Interviewer: The target is a 4'-phosphopantetheinyl transferase family protein from Gammaproteobacteria: MKSEHARVRTQAGLDLLAHALRGLDVAESAIERIGFGAGGRPEISGAPGFSISHSDRLVACAVDDDTRDSRPGEHRLVGLDVEARRPIVPARLARLMSPGQAAIVEDEPDRFFDFWCAREATVKASGRVGLARIRSLDLHGDHARLDAHDWPLQPLDLVPGYAACIASDRPIGPVRSERITLTG

The starting minibinder is: VFRIFIAFDEEDDDEESEFEKALDRLLLSDDDDEEELEFLVFLLRTSSLGPEVRDEAFRSFSRAFFRRR

Predicted starting complex, target first:
Amino acid sequence: MKSEHARVRTQAGLDLLAHALRGLDVAESAIERIGFGAGGRPEISGAPGFSISHSDRLVACAVDDDTRDSRPGEHRLVGLDVEARRPIVPARLARLMSPGQAAIVEDEPDRFFDFWCAREATVKASGRVGLARIRSLDLHGDHARLDAHDWPLQPLDLVPGYAACIASDRPIGPVRSERITLTG
Amino acid sequence: VFRIFIAFDEEDDDEESEFEKALDRLLLSDDDDEEELEFLVFLLRTSSLGPEVRDEAFRSFSRAFFRRR
């Protein structure tokens, strides 16, 4: 009981991952092999790339469903972030945005979370998280620049009131989403 | 194709946590203090963790941060 709480995951996130793995014919026992890379990104060796994010009561899990399109072991890196939109005062947050983004947020404060989601998703996909990294990366709409690499991005409209974004080391392509009821 | 599964965690008690109170306060602050900005960035980053881990990280970081000030 207590050890499961200490493993940095809620039961809801694990239930979503289990659901996703079932849909890909990956044994649910693979969850017992979750490890963490050097930068802290959770991963399961030999399984599809995945990313889990929480915000408020929302939990989301992205998986790379490439089993029909590619050989095993060629999974894309993935970062997913979701953020409940909250009231902000834009002026101080300008230091976390480009001047163009800061100008947008002055007029539409909620857009801060779109930019933040993109940054967070990119850093998660890269596998190396850090305060300086999230502040220093460049956003260019459909990709971010980090580690001398372009990281494809796709903003997502998953749930009203939440910003969401997915990032990868390779072209993202189609994204399919569905809401599920946990305990099923 | 990337597949995304979403759900709402029905562990809803309507109580606003100390984490959420701090996040809302700092998002609404116009103070140009670099240390407070770093705290805000920490809160934004940990907001994506599950609630138990999020709150534990918050208590640890919060204690260290306020001792410095």
């Amino acid at each position: 009981m207590k050890s499961e709480h200490a493993r940095v995951r809620t039961q809801a996130g694990l239930d979503l991952l289990a659901h996703a793995l079932r849909g890909l014919d990956v044994a649910e026992s693979a969850i017992e092999r979750i490890g963490f890379g050097a930068g802290g990104r959770p991963e399961i060796s030999g399984a599809p790339g995945f990313s889990i994010s929480h915000s408020d009561r929302l939990v989301a899990c992205a998986v790379d469903d490439d089993t029909r399109d590619s050989r095993p072991g060629e999974h894309r890196l993935v970062g997913l972030d979701v953020e409940a939109r909250r009231p902000i005062v834009p002026a101080r947050l300008a230091r976390l945005m480009s001047p163009g983004q800061a100008a947008i947020v002055e007029d539409e404060p909620d857009r801060f979370f779109d930019f933040w989601c993109a940054r967070e998703a990119t850093v998660k996909a890269s596998g190396r998280v850090g305060l300086a990294r999230i502040r220093s990366l460049d956003l260019h709409g459909d990709h971010a620049r980090l580690d001398a690499h372009d990281w494809p991005l796709q903003p997502l409209d998953l749930v009203p009131g939440y910003a969401a974004c997915i990032a990868s080391d390779r072209p993202i392509g189609p994204v399919r989403s569905e809401r599920i009821t946990l305990t099923g | 194709v990337f597949r995304i599964f979403i759900a709402f965690d029905e562990e809803d008690d309507d109580e606003e946590s100390e984490f959420e109170k701090a996040l809302d306060r700092l998002l609404l602050s116009d103070d140009d203090d670099e240390e407070e900005l770093e705290f805000l960035v920490f809160l934004l980053r940990t907001s994506s963790l599950g609630p138990e881990v999020r709150d534990e990280a918050f208590r640890s970081f919060s204690r260290a941060f306020f001792r410095r000030r």

Designer: All structures and outcomes here come from computation, not from measurement.

Interviewer: What does Val1Met/Asp14Glu/Glu35Asp do to the binder?

Designer: It is predicted to be neutral. Met1 keeps the backbone hydrogen bond to target Asp65, and position 35 has no stable target contact either way. Binder positions 12 and 14 lose their salt bridges to target Arg57, which suggests these are dispensable. The starting design remains the running best.

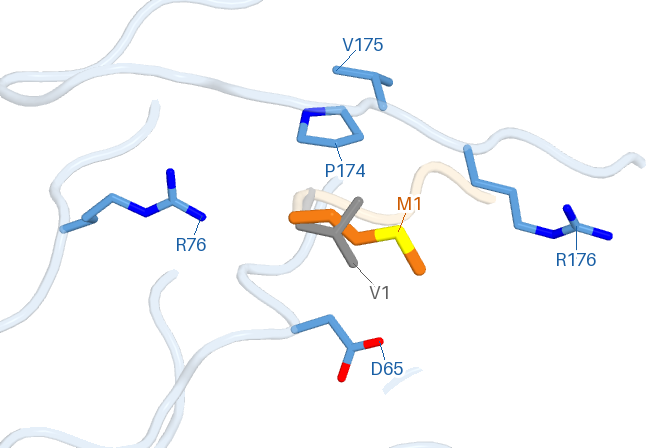
Val1Met near target Asp65, Pro174 and Arg176, with the old side chain gray, the new one orange and target residues blue. In every panel, a dashed line is a polar contact in that particular model; only those that persist from model to model count as bonds in the text.

Interviewer: And Ala7Leu/Glu34Leu/Glu36Asp/Arg45Ala?

Designer: Predicted affinity is about the same, so nothing is kept. Leu7 lies against target Leu16 and Leu182, as alanine does. The other mutations remove salt bridges to target Arg92, Arg95, Glu120 and Arg135. The contacts don't explain why this costs so little.

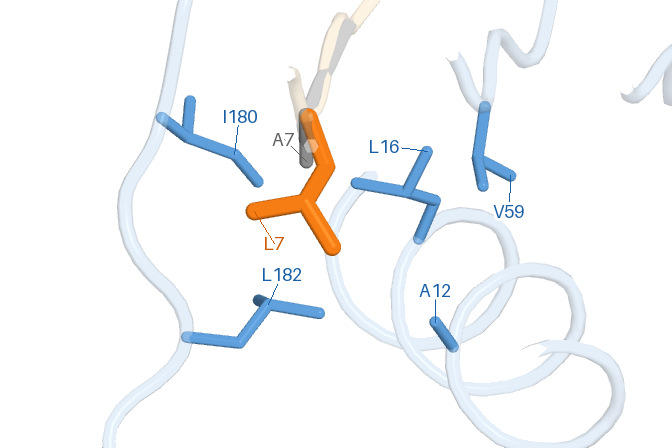
Ala7Leu beside target Leu16, Val59 and Leu182.

Interviewer: How does Ile6Tyr/Leu23Trp/Asp24Tyr/Asp31Glu fare?

Designer: Predicted affinity decreases sharply. In the binder's strand, Tyr6 leaves target Leu158 for neighbors including Ala60 and Arg179. In its first helix, Tyr24 gives up a salt bridge to target Arg86. The added bulk or the lost charge could be responsible.

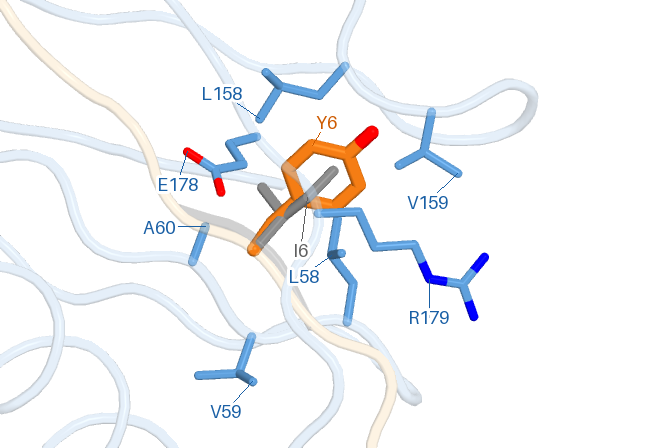
Ile6Tyr among target Leu58, Ala60, Leu158 and Arg179.

Interviewer: What about Arg3Phe/Glu20Asp/Glu34Leu?

Designer: This mutant is predicted to be tolerated, without a gain. Phe3 loses the salt bridge to target Asp65 but preserves the backbone bond to Val63. Leu34 loses its salt bridges too, while Asp20 gains one with target Arg86, so the changes may offset each other.

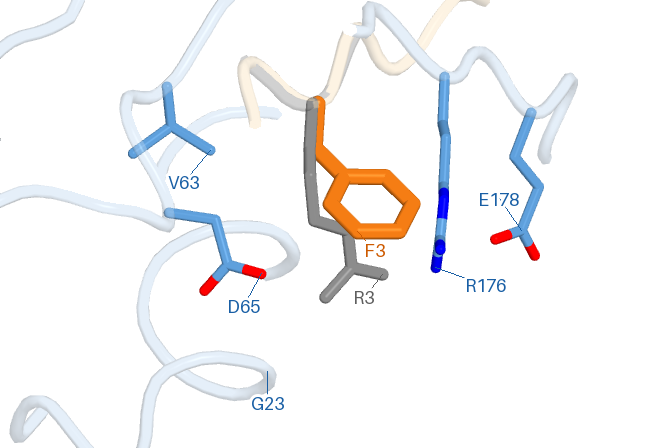
Arg3Phe near target Val63, Asp65 and Arg176.

Interviewer: What happens with Arg3His/Phe5Arg/Glu20Phe/Glu36Leu?

Designer: Predicted affinity is essentially unchanged. His3 hydrogen-bonds to target Arg176 and Glu178, and Arg5 to target His19. Both retain their backbone pairing, which may be why such different side chains fit. Phe20 rests on target Arg86, and Leu36 loses a salt bridge to target Arg92.

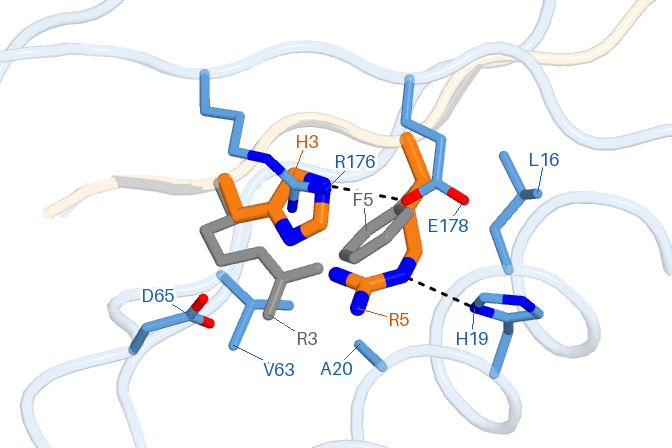
Arg3His/Phe5Arg with target His19, Ala20, Arg176 and Glu178.

Interviewer: And Phe2Ile/Asp12Tyr/Glu20Asn?

Designer: Predicted affinity increases, and this becomes the running best. Binder Glu20 sits near the like charge of target Asp56, whereas neutral Asn20 hydrogen-bonds to target Arg86. Tyr12 gives up a salt bridge but lies against target Asp56 and Arg57. Ile2 touches less of the target than phenylalanine, with its backbone bonds intact. Less repulsion near Asp56 may help, though the neutral mutant with Phe20 also removes that glutamate.

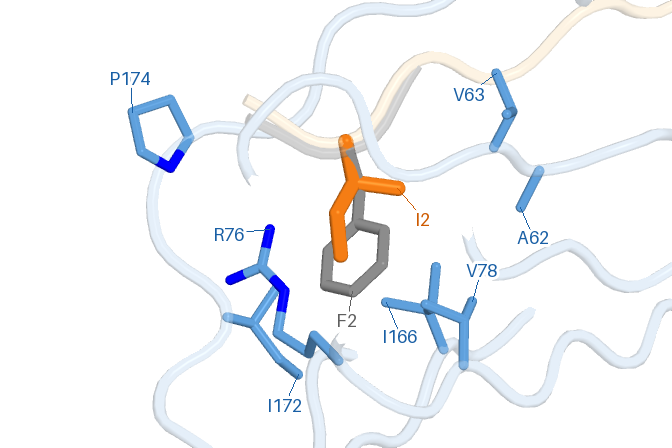
Phe2Ile among target Arg76, Val78, Ile166 and Ile172.

Interviewer: On that background, what does Phe5Thr/Ile6Glu/Leu27Phe/Leu49Met do?

Designer: It is predicted to be deleterious. Glu6 gains a salt bridge to target Arg179, Phe27 reaches target Phe112 and Phe113, and Met49 stays peripheral. But the smaller Thr5 loses target Leu16 and Ala20, and Glu6 leaves target Leu158. The lost hydrophobic contact may outweigh the gains.

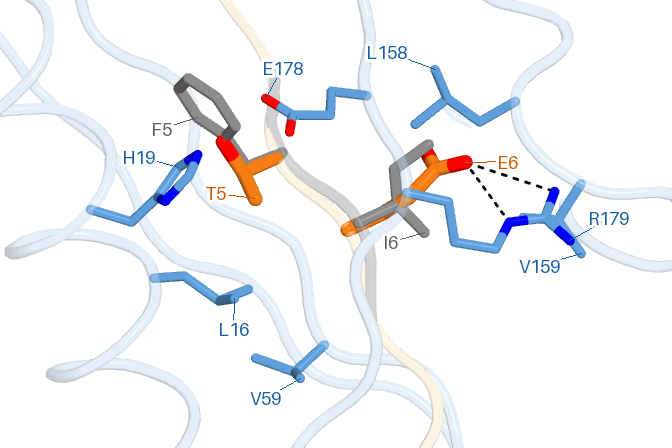
Phe5Thr/Ile6Glu near target Leu16, His19, Leu158 and Arg179.

Interviewer: How about Arg3Leu/Ile4Asn/Asp24Tyr/Leu37Phe?

Designer: Predicted affinity holds about level, and the running best stays. The binder shifts, with Leu3 taking over Ile4's backbone bonds and its contact with target Leu158. The strand apparently slides by one residue, keeping a hydrophobic side chain in that patch. Tyr24 loses the salt bridge to target Arg86, while Phe37 keeps leucine's partners.

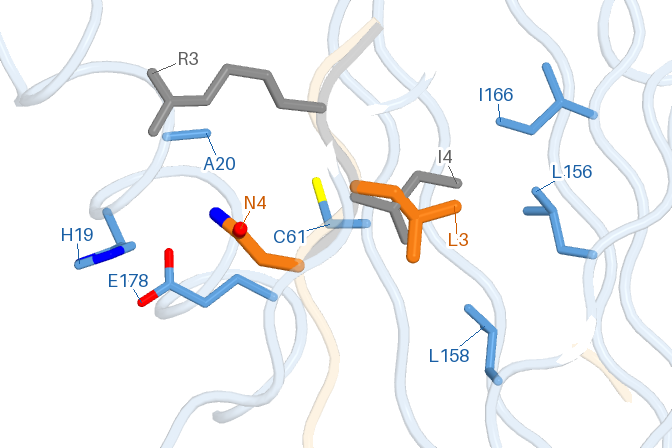
Arg3Leu/Ile4Asn with target Cys61, Leu156, Leu158 and Ile166.

Interviewer: What comes of Glu34Arg/Leu44His/Ser47Ala?

Designer: Predicted affinity is far lower. All three mutations remove contacts from the second helix: Glu34's salt bridges to target Arg95 and Arg135, Leu44's packing against target Phe112 and Trp116, and Ser47's hydrogen bond to target Glu83. The binder also moves, and no single loss can be blamed.

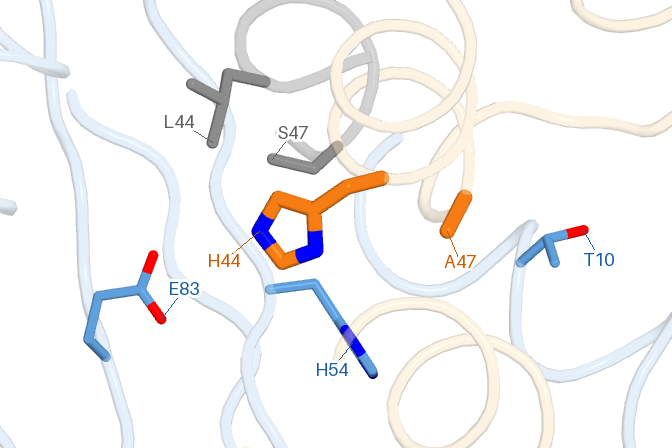
Leu44His/Ser47Ala near target Thr10, His54 and Glu83, with the old binder overlaid on the new pose.

Interviewer: And Phe5Tyr/Phe8Ile/Leu44His?

Designer: This is predicted to be severely damaging. His44 hydrogen-bonds to target Glu120 but leaves Phe112 and Trp116, whose rings probably suit nonpolar leucine better. In the strand, Tyr5 loses target Leu16, and Ile8 loses target Val159 and Arg179.

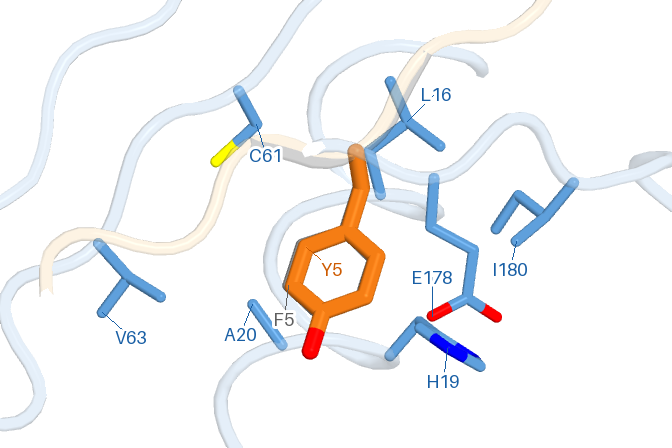
Phe5Tyr beside target Leu16, His19, Ala20 and Glu178.

Interviewer: What about Phe5Tyr/Phe8Met/Asp33Tyr?

Designer: Predicted affinity decreases steeply, even with binder Leu44 intact. Tyr5 again loses target Leu16, and Met8 exchanges target Val159 and Arg179 for Tyr162. Tyr33 adds contacts with target Arg92 and Arg95. One or both strand phenylalanines therefore seem to matter.

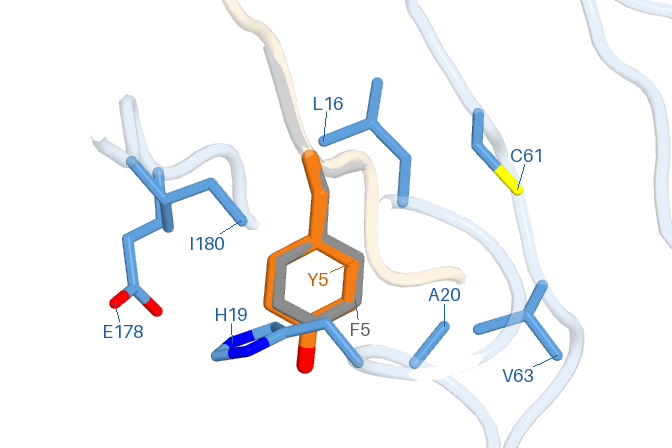
Phe5Tyr with target Leu16, His19, Cys61 and Ile180.

Interviewer: How does Val1Leu/Asp14Leu/Leu28His/Leu44Val fare?

Designer: It is predicted to be strongly deleterious. Leu1 keeps most of valine's contacts, and Leu14 meets target Asp56. His28 loses target Ile88, and the shorter Val44 reaches target Trp116 but no longer Phe112. Poorer coverage of that aromatic pair is a plausible cause.

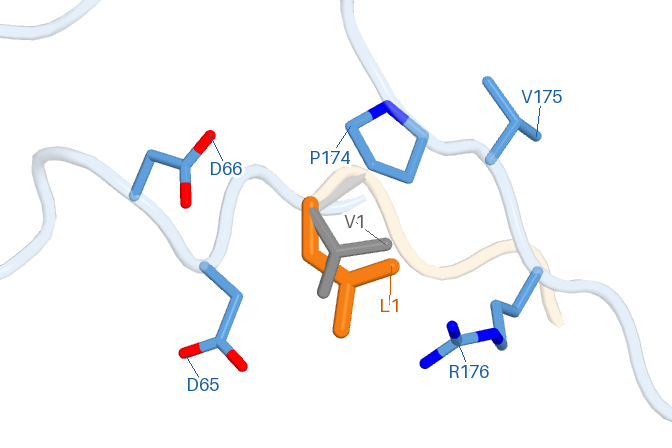
Val1Leu near target Asp65, Asp66, Pro174 and Arg176.

Interviewer: And Ile4Leu/Phe5Trp/Leu44Tyr?

Designer: Predicted affinity is much lower. Leu4 stays in its hydrophobic patch, and Trp5 hydrogen-bonds to target His19 but loses Leu16. Tyr44 trades target Phe112 for Glu83. The larger rings may fit less well, although their effects aren't separated.

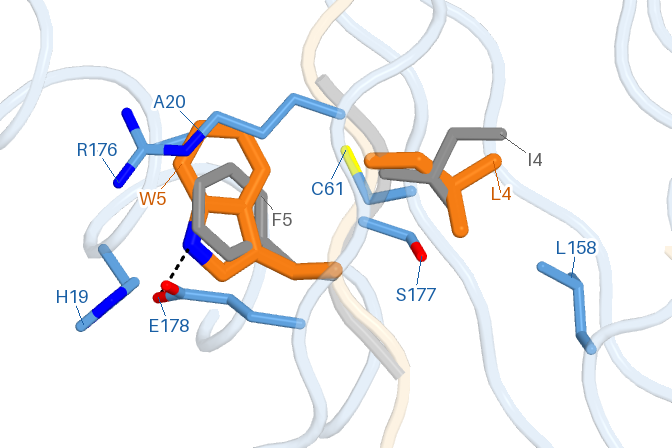
Ile4Leu/Phe5Trp among target His19, Ala20, Leu158 and Glu178.

Interviewer: What does Asp24Ala/Leu27Val/Asp31Ile/Glu56Arg do?

Designer: Predicted affinity decreases greatly. Ala24 cannot form the salt bridge to target Arg86, Val27 falls short of target Leu93, and Ile31 loses a hydrogen bond to target Arg92. Binder position 56 has no lasting contact before or after. Together, the losses probably loosen the hold of the first helix and its following loop.

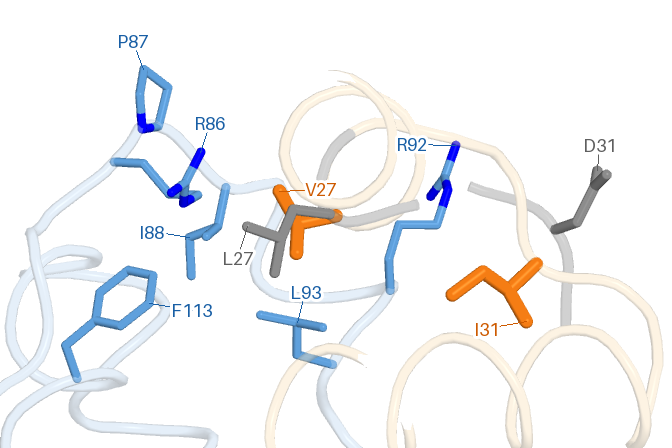
Leu27Val/Asp31Ile near target Arg86, Ile88, Arg92 and Leu93.

Interviewer: How about Ile2Arg/Ala7Val/Asp9Ile/Tyr12Asp?

Designer: That mutant is predicted to be damaging. Arg2 loses packing against target Arg76 and Ile166 and brings its positive charge near Arg68, while Asp12 loses tyrosine's contacts with target Asp56 and Arg57. Either could account for the drop. Val7 and Ile9 maintain their backbone pairing.

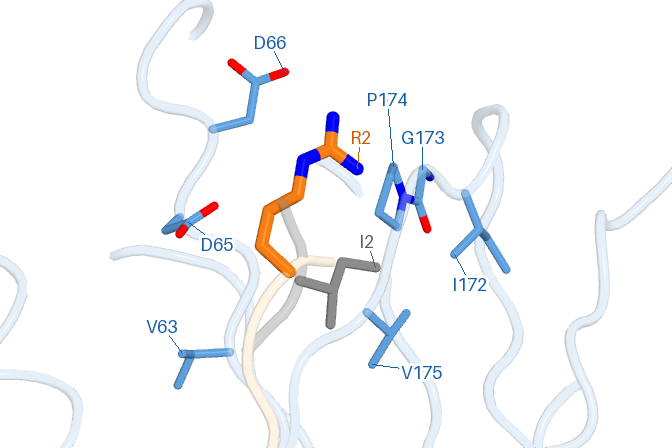
Ile2Arg beside target Asp65, Ile172 and Pro174.

Interviewer: And Val1Met/Ile6Asp/Leu28Gln/Gly50Pro?

Designer: It is predicted to be beneficial, and all four mutations join the running best. Asp6 forms a salt bridge with target Arg179 and touches Leu58 and Ala60. Pro50 settles against target Gln11 and His54, and may stiffen its loop. Met1 and Gln28 each lose some packing. The salt bridge may help, but Glu6 makes it too in a mutant with lower predicted affinity.

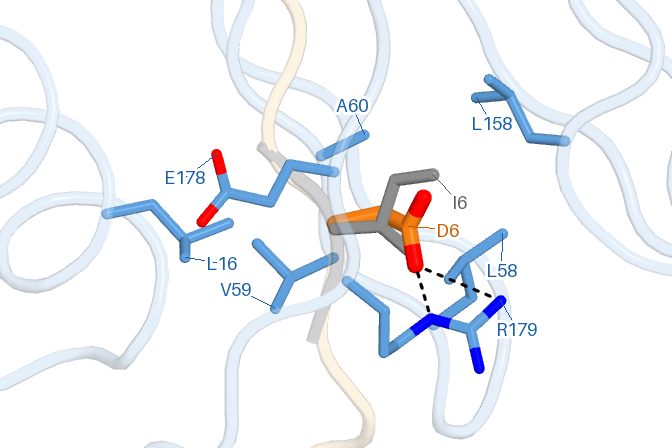
Ile6Asp among target Leu58, Ala60 and Arg179.

Interviewer: From there, what happens with Asp6Ile/Asn20Trp/Leu40Trp?

Designer: Predicted affinity is far lower. Ile6 loses the salt bridge to target Arg179. Trp20 gives up a hydrogen bond to target Asp56 and reaches Phe112, Phe113 and Trp116 as the binder repositions, while Trp40 finds no stable partner. The added bulk could matter as much as the lost charge.

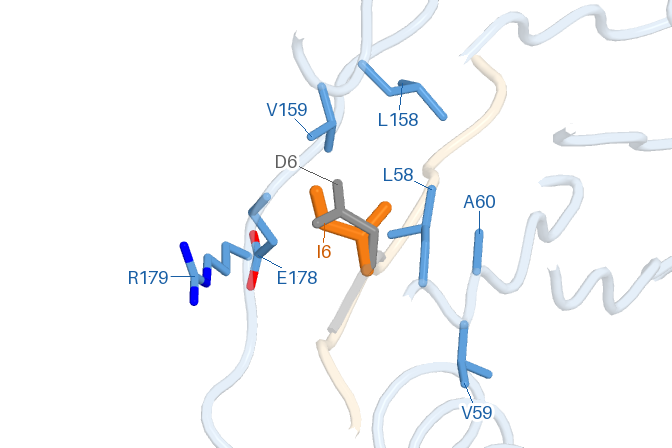
Asp6Ile with target Leu58, Ala60 and Arg179.

Interviewer: What about Phe8Leu/Asp9Leu/Leu27Arg/Arg45Phe?

Designer: It is predicted to be highly damaging. Leu8 keeps phenylalanine's partners, and Leu9 keeps its backbone pairing. Arg27 loses target Arg86, Ile88 and Leu93, a partly positive, partly hydrophobic surface that probably suits arginine poorly. Phe45 loses target Trp116 and the Glu120 salt bridge, though so does Ala45 in a neutral mutant.

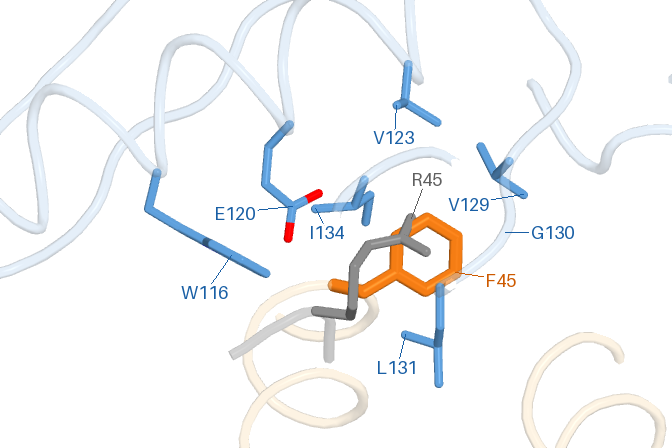
Arg45Phe near target Trp116, Glu120, Val129 and Ile134.

Interviewer: Which design is best overall?

Designer: The one carrying Val1Met/Phe2Ile/Ile6Asp/Asp12Tyr/Glu20Asn/Leu28Gln/Gly50Pro. Its predicted affinity is far higher than the starting design's, and its interface is modelled with confidence: MIRIFDAFDEEYDDEESEFNKALDRLLQSDDDDEEELEFLVFLLRTSSLPPEVRDEAFRSFSRAFFRRR

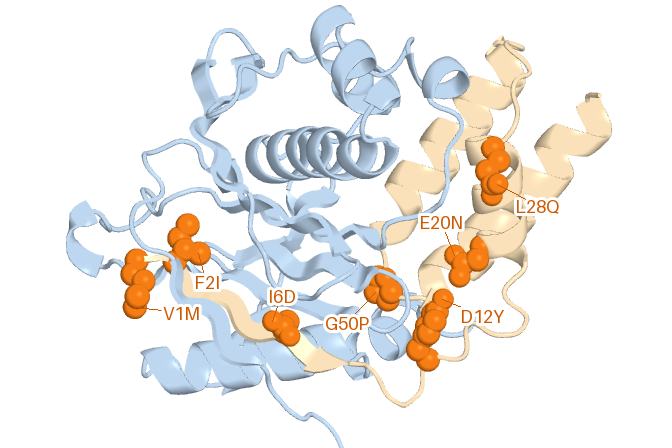
The final complex, with the target pale blue, the binder pale orange and side chains that differ from the start as orange spheres.

Interviewer: What does this target want from a binder?

Designer: The predictions favor a binder strand that pairs through its backbone with target Arg57 to Asp65 on one side and Pro174 to Ile180 on the other. They favor hydrophobic side chains at binder positions 2 and 4, phenylalanine at 5 and 8, and aspartate at 6 facing target Arg179. Position 3 is permissive, and 5 also tolerates arginine. Near target Asp56, they favor the uncharged Tyr12 and Asn20, and near target His54, Pro50.

On the helices, they favor Leu27 against target Ile88 and Leu93, and Leu44 against target Phe112 and Trp116, while several salt bridges look expendable. Every mutant replacing binder Phe8, Leu27 or Leu44 has lower predicted affinity. The predictions also argue against arginine at 2 and threonine, tyrosine or tryptophan at 5. Because the mutations always come in groups, each of these preferences is an inference.